# Minibinder edits against a Clupeocephala NAD(P)-binding domain-containing protein

Target sequence: MSDSIKNVAIFGATGMTGLATLPIAVAAGYNVTVLVRDPAKLPDDHKASRVVVGDVLKKDDVKKTLEGQDAVIIILGTRNDLT

Starting binder: SNYIELSEDEMKEALRKHLIKQGLPSDDEMVNYLMKKLKKGKKAIYFHFKNPIFIPEDRPNYVFILEKVKKKGEKEIYVFEYKNGKWYLYKENQ

Backbone model:
Amino acid sequence: MSDSIKNVAIFGATGMTGLATLPIAVAAGYNVTVLVRDPAKLPDDHKASRVVVGDVLKKDDVKKTLEGQDAVIIILGTRNDLT
Amino acid sequence: SNYIELSEDEMKEALRKHLIKQGLPSDDEMVNYLMKKLKKGKKAIYFHFKNPIFIPEDRPNYVFILEKVKKKGEKEIYVFEYKNGKWYLYKENQ
Repeated sequence: MSDSIKNVAIFGATGMTGLATLPIAVAAGYNVTVLVRDPAKLPDDHKASRVVVGDVLKKDDVKKTLEGQDAVIIILGTRNDLT
Repeated sequence: SNYIELSEDEMKEALRKHLIKQGLPSDDEMVNYLMKKLKKGKKAIYFHFKNPIFIPEDRPNYVFILEKVKKKGEKEIYVFEYKNGKWYLYKENQ
């Protein structure tokens, strides 16, 4: 279907929850783009379609990551800001 | 499902609140940028979850989805939709 979700961005992919989410999103068939400060924190066998090296605090890096995405998964504040 | 209509300002505040909670840029420029994307890109949605991924492919008007995981592992899914020039919010059952 031409309107299906294909391209998904993940913010927070190297946190505990993000490392669990990334392989699930890939297994679901999405083209996953991640924004990471340190790509070495991603598993060697990650299946992300694109890795953007940058900082979630920088608007330009966030905008670059969001270009062309159908959906965004945000899991940045899960540690002690869950309220 | 019951829909609650949101004003433009109410939708912007909901988006800003979520951006702040997630530690993302939340100034007016960023909020307005994302509001434009959400209005134009019917599939540009934001959501928060642990697993599994929930992407409601049968709802082409989805603009923004917020998933909360409760203490007992229960999930609350809030859907913000832009339809016919208006914003709507509802809670989706799991």

All structures and binding changes described here are computed predictions, not measurements.

## The second helix and the loop before it

What does Y33A do to the starting binder?

Prediction: It is expected to hurt greatly. Binder Tyr33, in the second helix, lies against target Lys63, and with alanine the binder cannot be placed reliably. A methyl group is probably too small to cover the lysine's hydrocarbon stem.

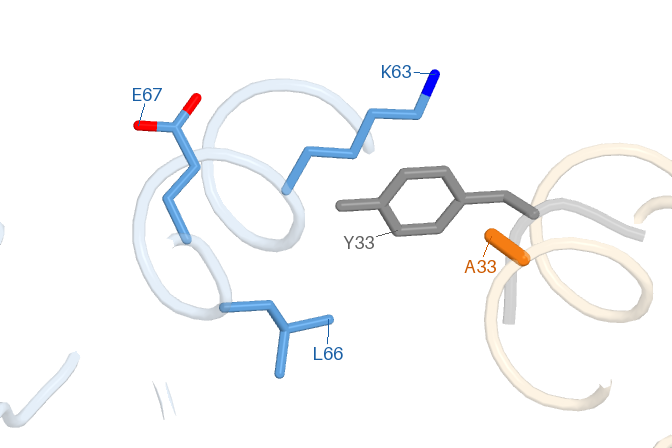
Y33A near target Lys63, Leu66 and Glu67, with the old side chain gray, the new one orange and target residues blue. Here and below, any dashes link polar atoms that lie close in one sampled model; the text counts only contacts that most of the models share.

How does P25K fare?

Prediction: The calculation strongly disfavors it. Binder Pro25 rests against target Lys59 and Val62, and the candidate has no clear bound position. Lysine may loosen the loop while bringing positive charge toward the target's own lysine.

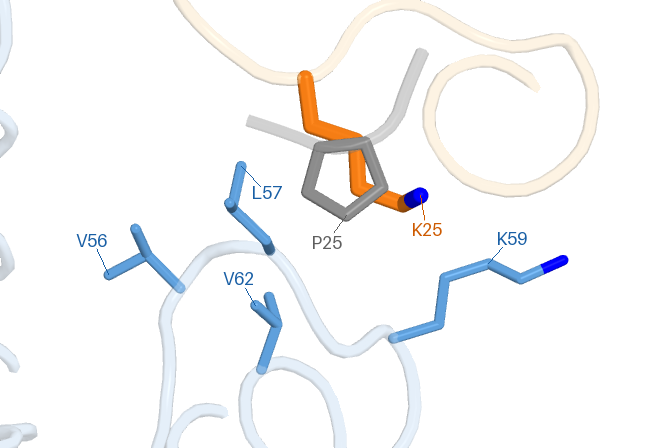
P25K laid onto the earlier pose, with target Val56, Leu57, Lys59 and Val62.

What about D27E, in the same loop?

Prediction: The effect is strongly negative. Binder Asp27 forms a salt bridge with target Lys59. Glutamate keeps the charge, yet no dependable complex emerges, suggesting that side-chain length matters too.

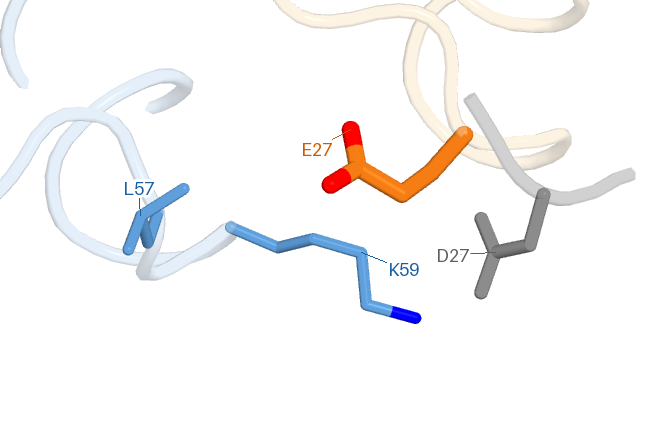
D27E laid onto the earlier pose, with target Leu57 and Lys59.

What happens with Y33L+Y46L+K91R?

Prediction: This candidate is predicted to weaken binding sharply. Binder Tyr33 meets target Lys63, binder Tyr46 in the first strand meets target Ile74, and binder Lys91 has no lasting target contact. The new arrangement is uncertain. Losing the aromatic rings is a plausible cause, but no edit is isolated.

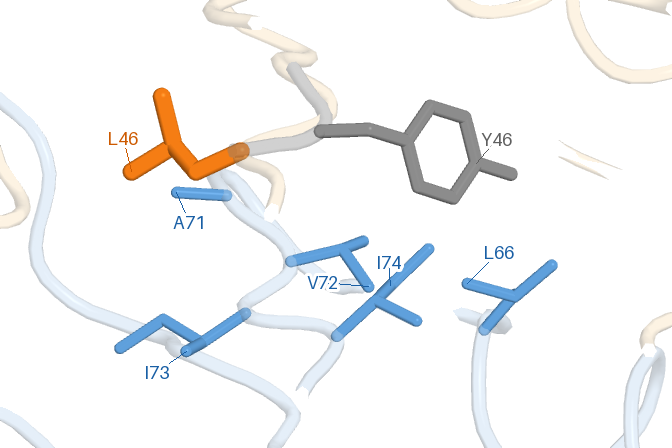
Y46L with target Leu66, Ala71, Val72, Ile73 and Ile74.

How does the loop respond to G23I?

Prediction: The edit is expected to hurt. Binder Gly23 only grazes target Val56 and Leu57. Isoleucine might seem suited to these nonpolar neighbors, but the candidate finds no convincing fit, perhaps because the loop needs glycine's backbone freedom.

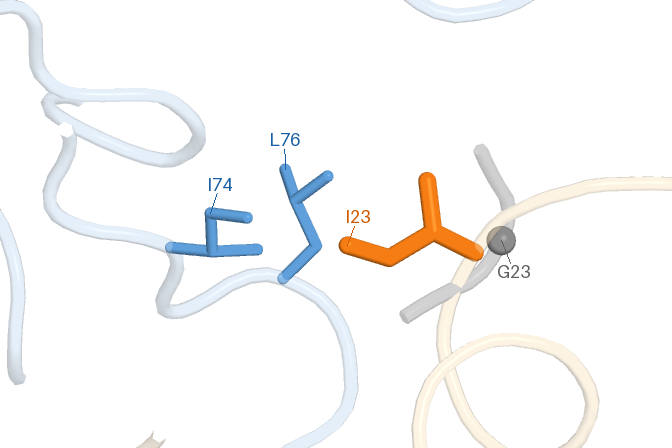
G23I overlaid on the earlier pose, with target Ile74 and Leu76.

What does M30L do in the second helix?

Prediction: It is heavily disfavored. Binder Met30 sits against target Lys59 and Val62, while leucine leaves the binder's placement in doubt. Both are hydrophobic, so methionine's flexible, unbranched shape may be what suits this spot.

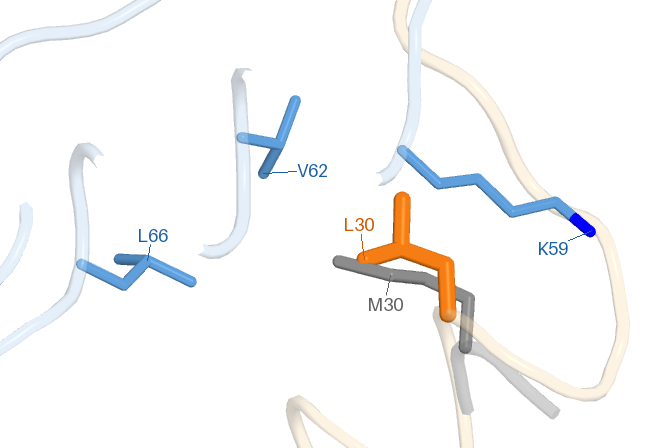
M30L with target Lys59, Val62 and Leu66.

How does D27Y compare?

Prediction: Binding is expected to weaken greatly. Tyrosine cannot reproduce the salt bridge from binder Asp27 to target Lys59, and its ring needs more room. Either could matter, though the new contacts cannot be assigned.

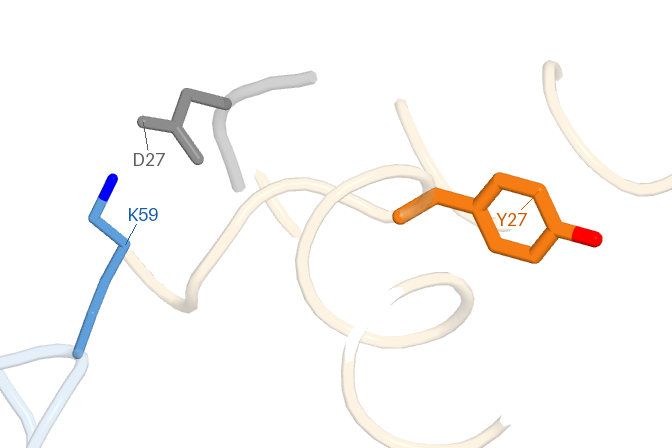
D27Y overlaid on the earlier pose, with target Lys59.

## The first strand and the helix face

What follows from F47Q?

Prediction: The effect is negative. Binder Phe47, in the first strand, presses against target Ile73. Polar glutamine is probably a poorer partner for that hydrophobic side chain, and the resulting complex is poorly defined.

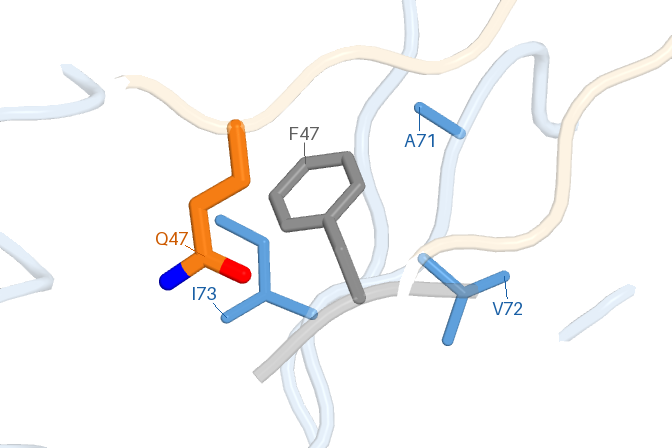
F47Q laid onto the earlier pose, with target Ala71, Val72 and Ile73.

How does Y33L+H48P+I55P fare?

Prediction: The calculation disfavors it. Binder Tyr33 contacts target Lys63, binder His48 contacts target Thr78, and the binder's loop residue Ile55 contacts target Ile5 and Tyr30. No reliable placement remains. Proline lacks a backbone NH and could disrupt the strand at position 48, but the edits' effects cannot be separated.

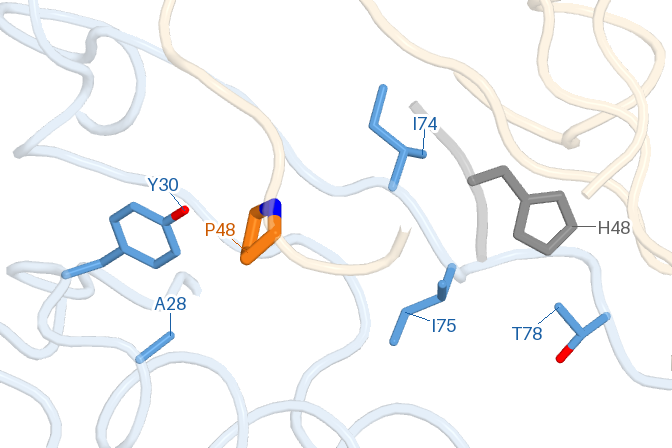
H48P laid onto the earlier pose, with target Ala28, Tyr30, Ile74, Ile75 and Thr78.

Back in the helix, what does Y33K do?

Prediction: It is expected to hurt badly. The binder ring lying against target Lys63 becomes a positive side chain, and the bound position turns uncertain. Repulsion may contribute, but alanine fares poorly too, pointing to loss of the ring as a shared cause.

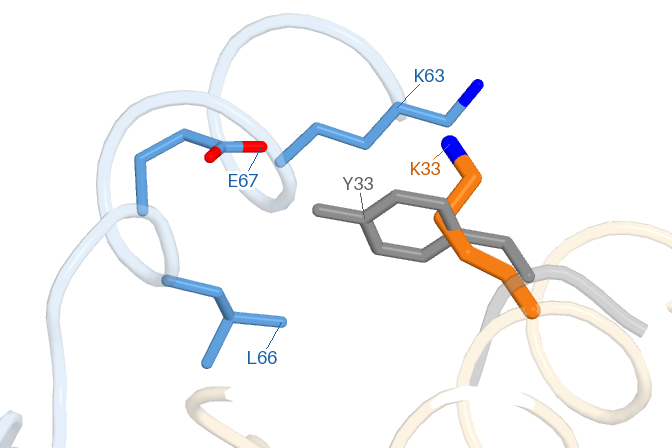
Y33K overlaid on the earlier pose, with target Lys63, Leu66 and Glu67.

And D27S, just before that helix?

Prediction: The effect is strongly negative. Serine has no charge to pair with target Lys59, and no trustworthy complex results. Taken with glutamate and tyrosine, this suggests that binder position 27 needs both aspartate's charge and its short reach.

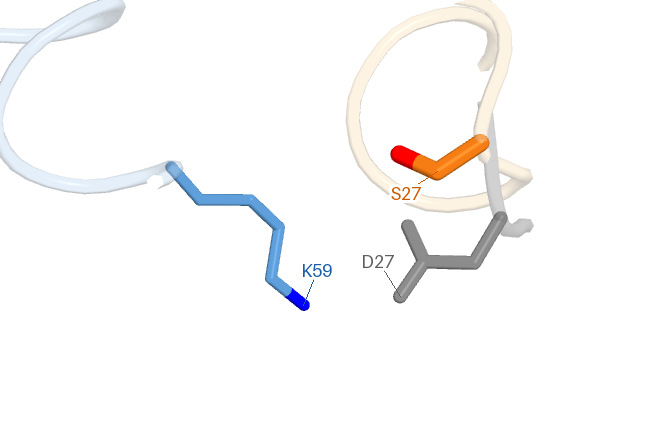
D27S overlaid on the earlier pose, with target Lys59.

What does F49Y do in the loop after the first strand?

Prediction: It is predicted to strengthen binding, and this candidate replaces the start as the best design so far. Binder Phe49 lies against target Ile73, whereas Tyr49 only brushes target Thr17. Binder Pro25 gains contact with target Leu57, while binder Asn51 loses target Ile24. The hydroxyl may favor a different loop position, though the contacts do not clearly explain the gain.

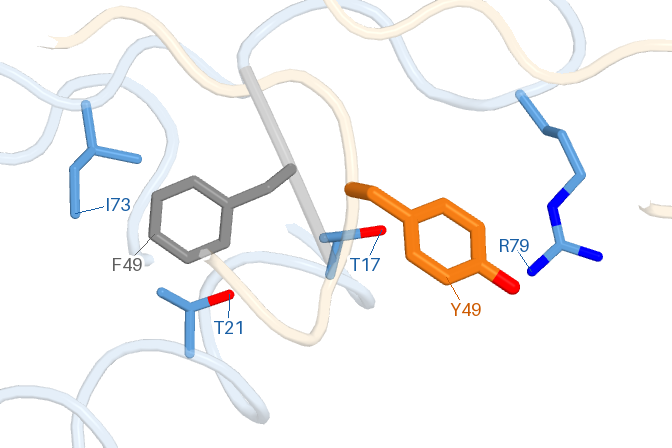
F49Y with target Thr17, Thr21, Ile73 and Arg79.

## The target's lysine patch

With Tyr49 carried forward, how does E29Y fare?

Prediction: It is strongly disfavored. Binder Glu29, in the second helix, makes salt bridges to target Lys59 and Lys63. Neutral tyrosine cannot balance those charges, which may be why the binder no longer settles into a clear position.

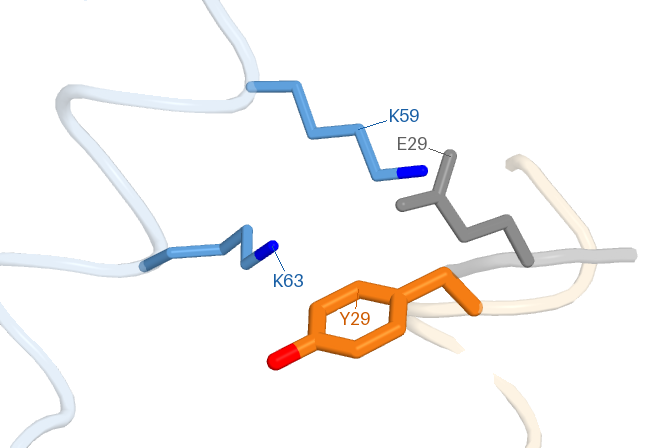
E29Y with target Lys59 and Lys63.

What comes of Q22G+E29M+E57D?

Prediction: The combination is expected to hurt greatly. Binder Gln22, in the first helix, touches target Ile74 and Leu76 and hydrogen-bonds to the backbone of target Leu76 and Gly77. Glycine removes that side chain, methionine removes binder Glu29's charge, and binder Glu57 has no regular target partner. The candidate's placement is unresolved, and either of the first two edits could plausibly be responsible.

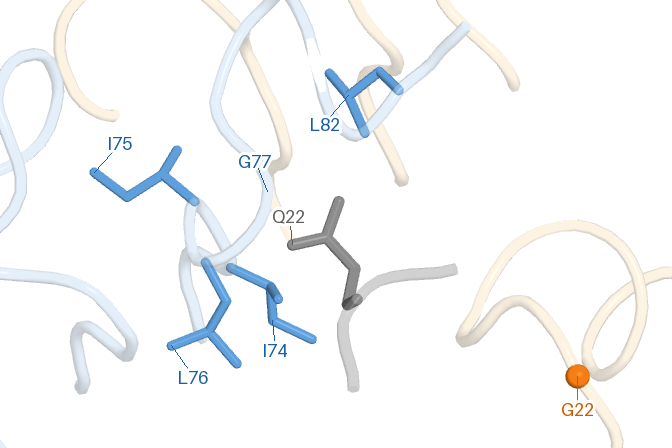
Q22G laid onto the earlier pose, with target Ile74, Ile75, Leu76 and Gly77.

What about reversing the charge with E29K?

Prediction: Binding is predicted to weaken sharply. A positive side chain replaces the acid paired with target Lys59 and Lys63, leaving no dependable fit. As with tyrosine, the lost salt bridges are the likely cause, here perhaps with added repulsion.

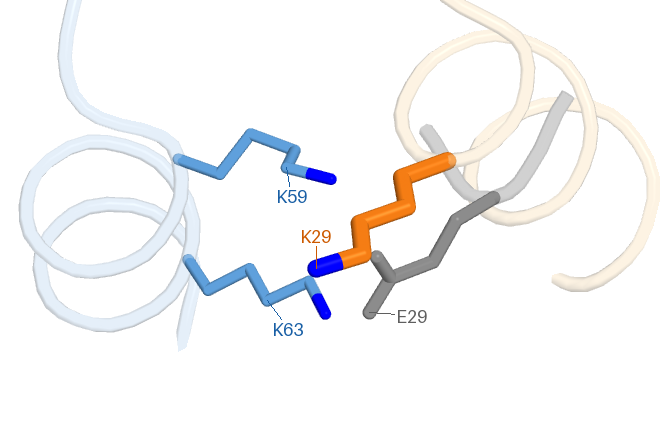
E29K laid onto the earlier pose, with target Lys59 and Lys63.

## The loops flanking the first strand

What happens with K50G+F54M+R59K?

Prediction: The calculation strongly favors it, making it the best design so far. None of these binder loop positions holds a persistent target contact just before or after the change. The binder shifts, however, and its Leu24, Ile45 and Tyr46 gain contacts with target Phe11, Val72 and Ile73, respectively. A reshaped loop may allow better hydrophobic packing elsewhere, but no single edit can be credited.

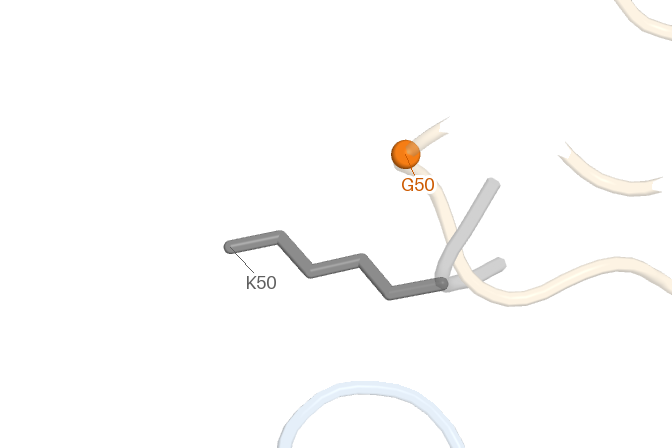
K50G with the old binder laid onto the new pose and no target residue near enough to draw.

With those edits kept, what does K43F do?

Prediction: The effect is positive, and the edit is retained. Binder Lys43, just before the first strand, hydrogen-bonds to the backbone of target Gln69. Phe43 instead nestles against target Leu66, Asp70, Ala71 and Val72. Covering this largely nonpolar patch with a ring appears to outweigh the lost bond.

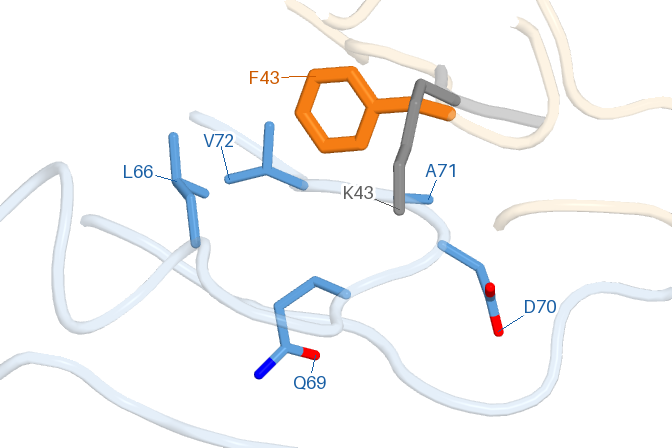
K43F with target Leu66, Gln69, Asp70, Ala71 and Val72.

## The whole interface

The best design overall carries K43F+F49Y+K50G+F54M+R59K and is predicted to bind far better than the start.

Final binder: SNYIELSEDEMKEALRKHLIKQGLPSDDEMVNYLMKKLKKGKFAIYFHYGNPIMIPEDKPNYVFILEKVKKKGEKEIYVFEYKNGKWYLYKENQ

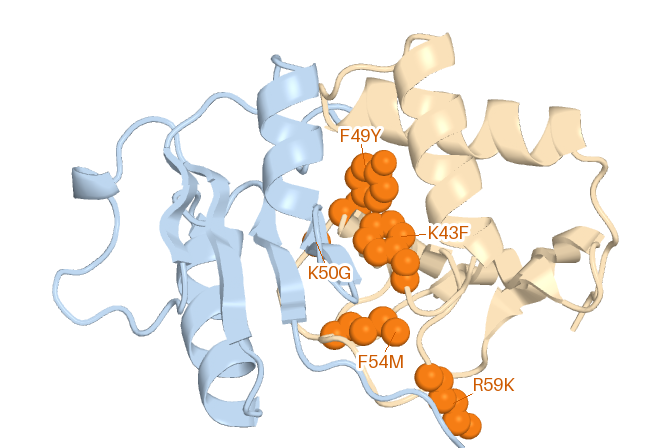
The final complex, with the target pale blue, the binder pale orange and side chains that differ from the start as orange spheres.

The predictions favor a binder whose first strand pairs with the target's backbone, as binder Ala44, Tyr46 and His48 do along target Asp70, Val72 and Ile74. Hydrophobic side chains surround this pairing, including binder Leu24, Phe43, Ile45 and Phe47, while binder Gln22 supplies hydrogen bonds to the target's loop. Binder Tyr49 is also favored, as are Gly50, Met54 and Lys59 as a group, apparently through indirect effects.

Around target Lys59, Val62 and Lys63, the calculation prefers a short acid at binder position 27, glutamate at 29, and packing from Pro25, Met30 and Tyr33. It argues against adding lysines near that positive patch, removing either acid, placing branched side chains at 23 or 30, or making position 47 polar.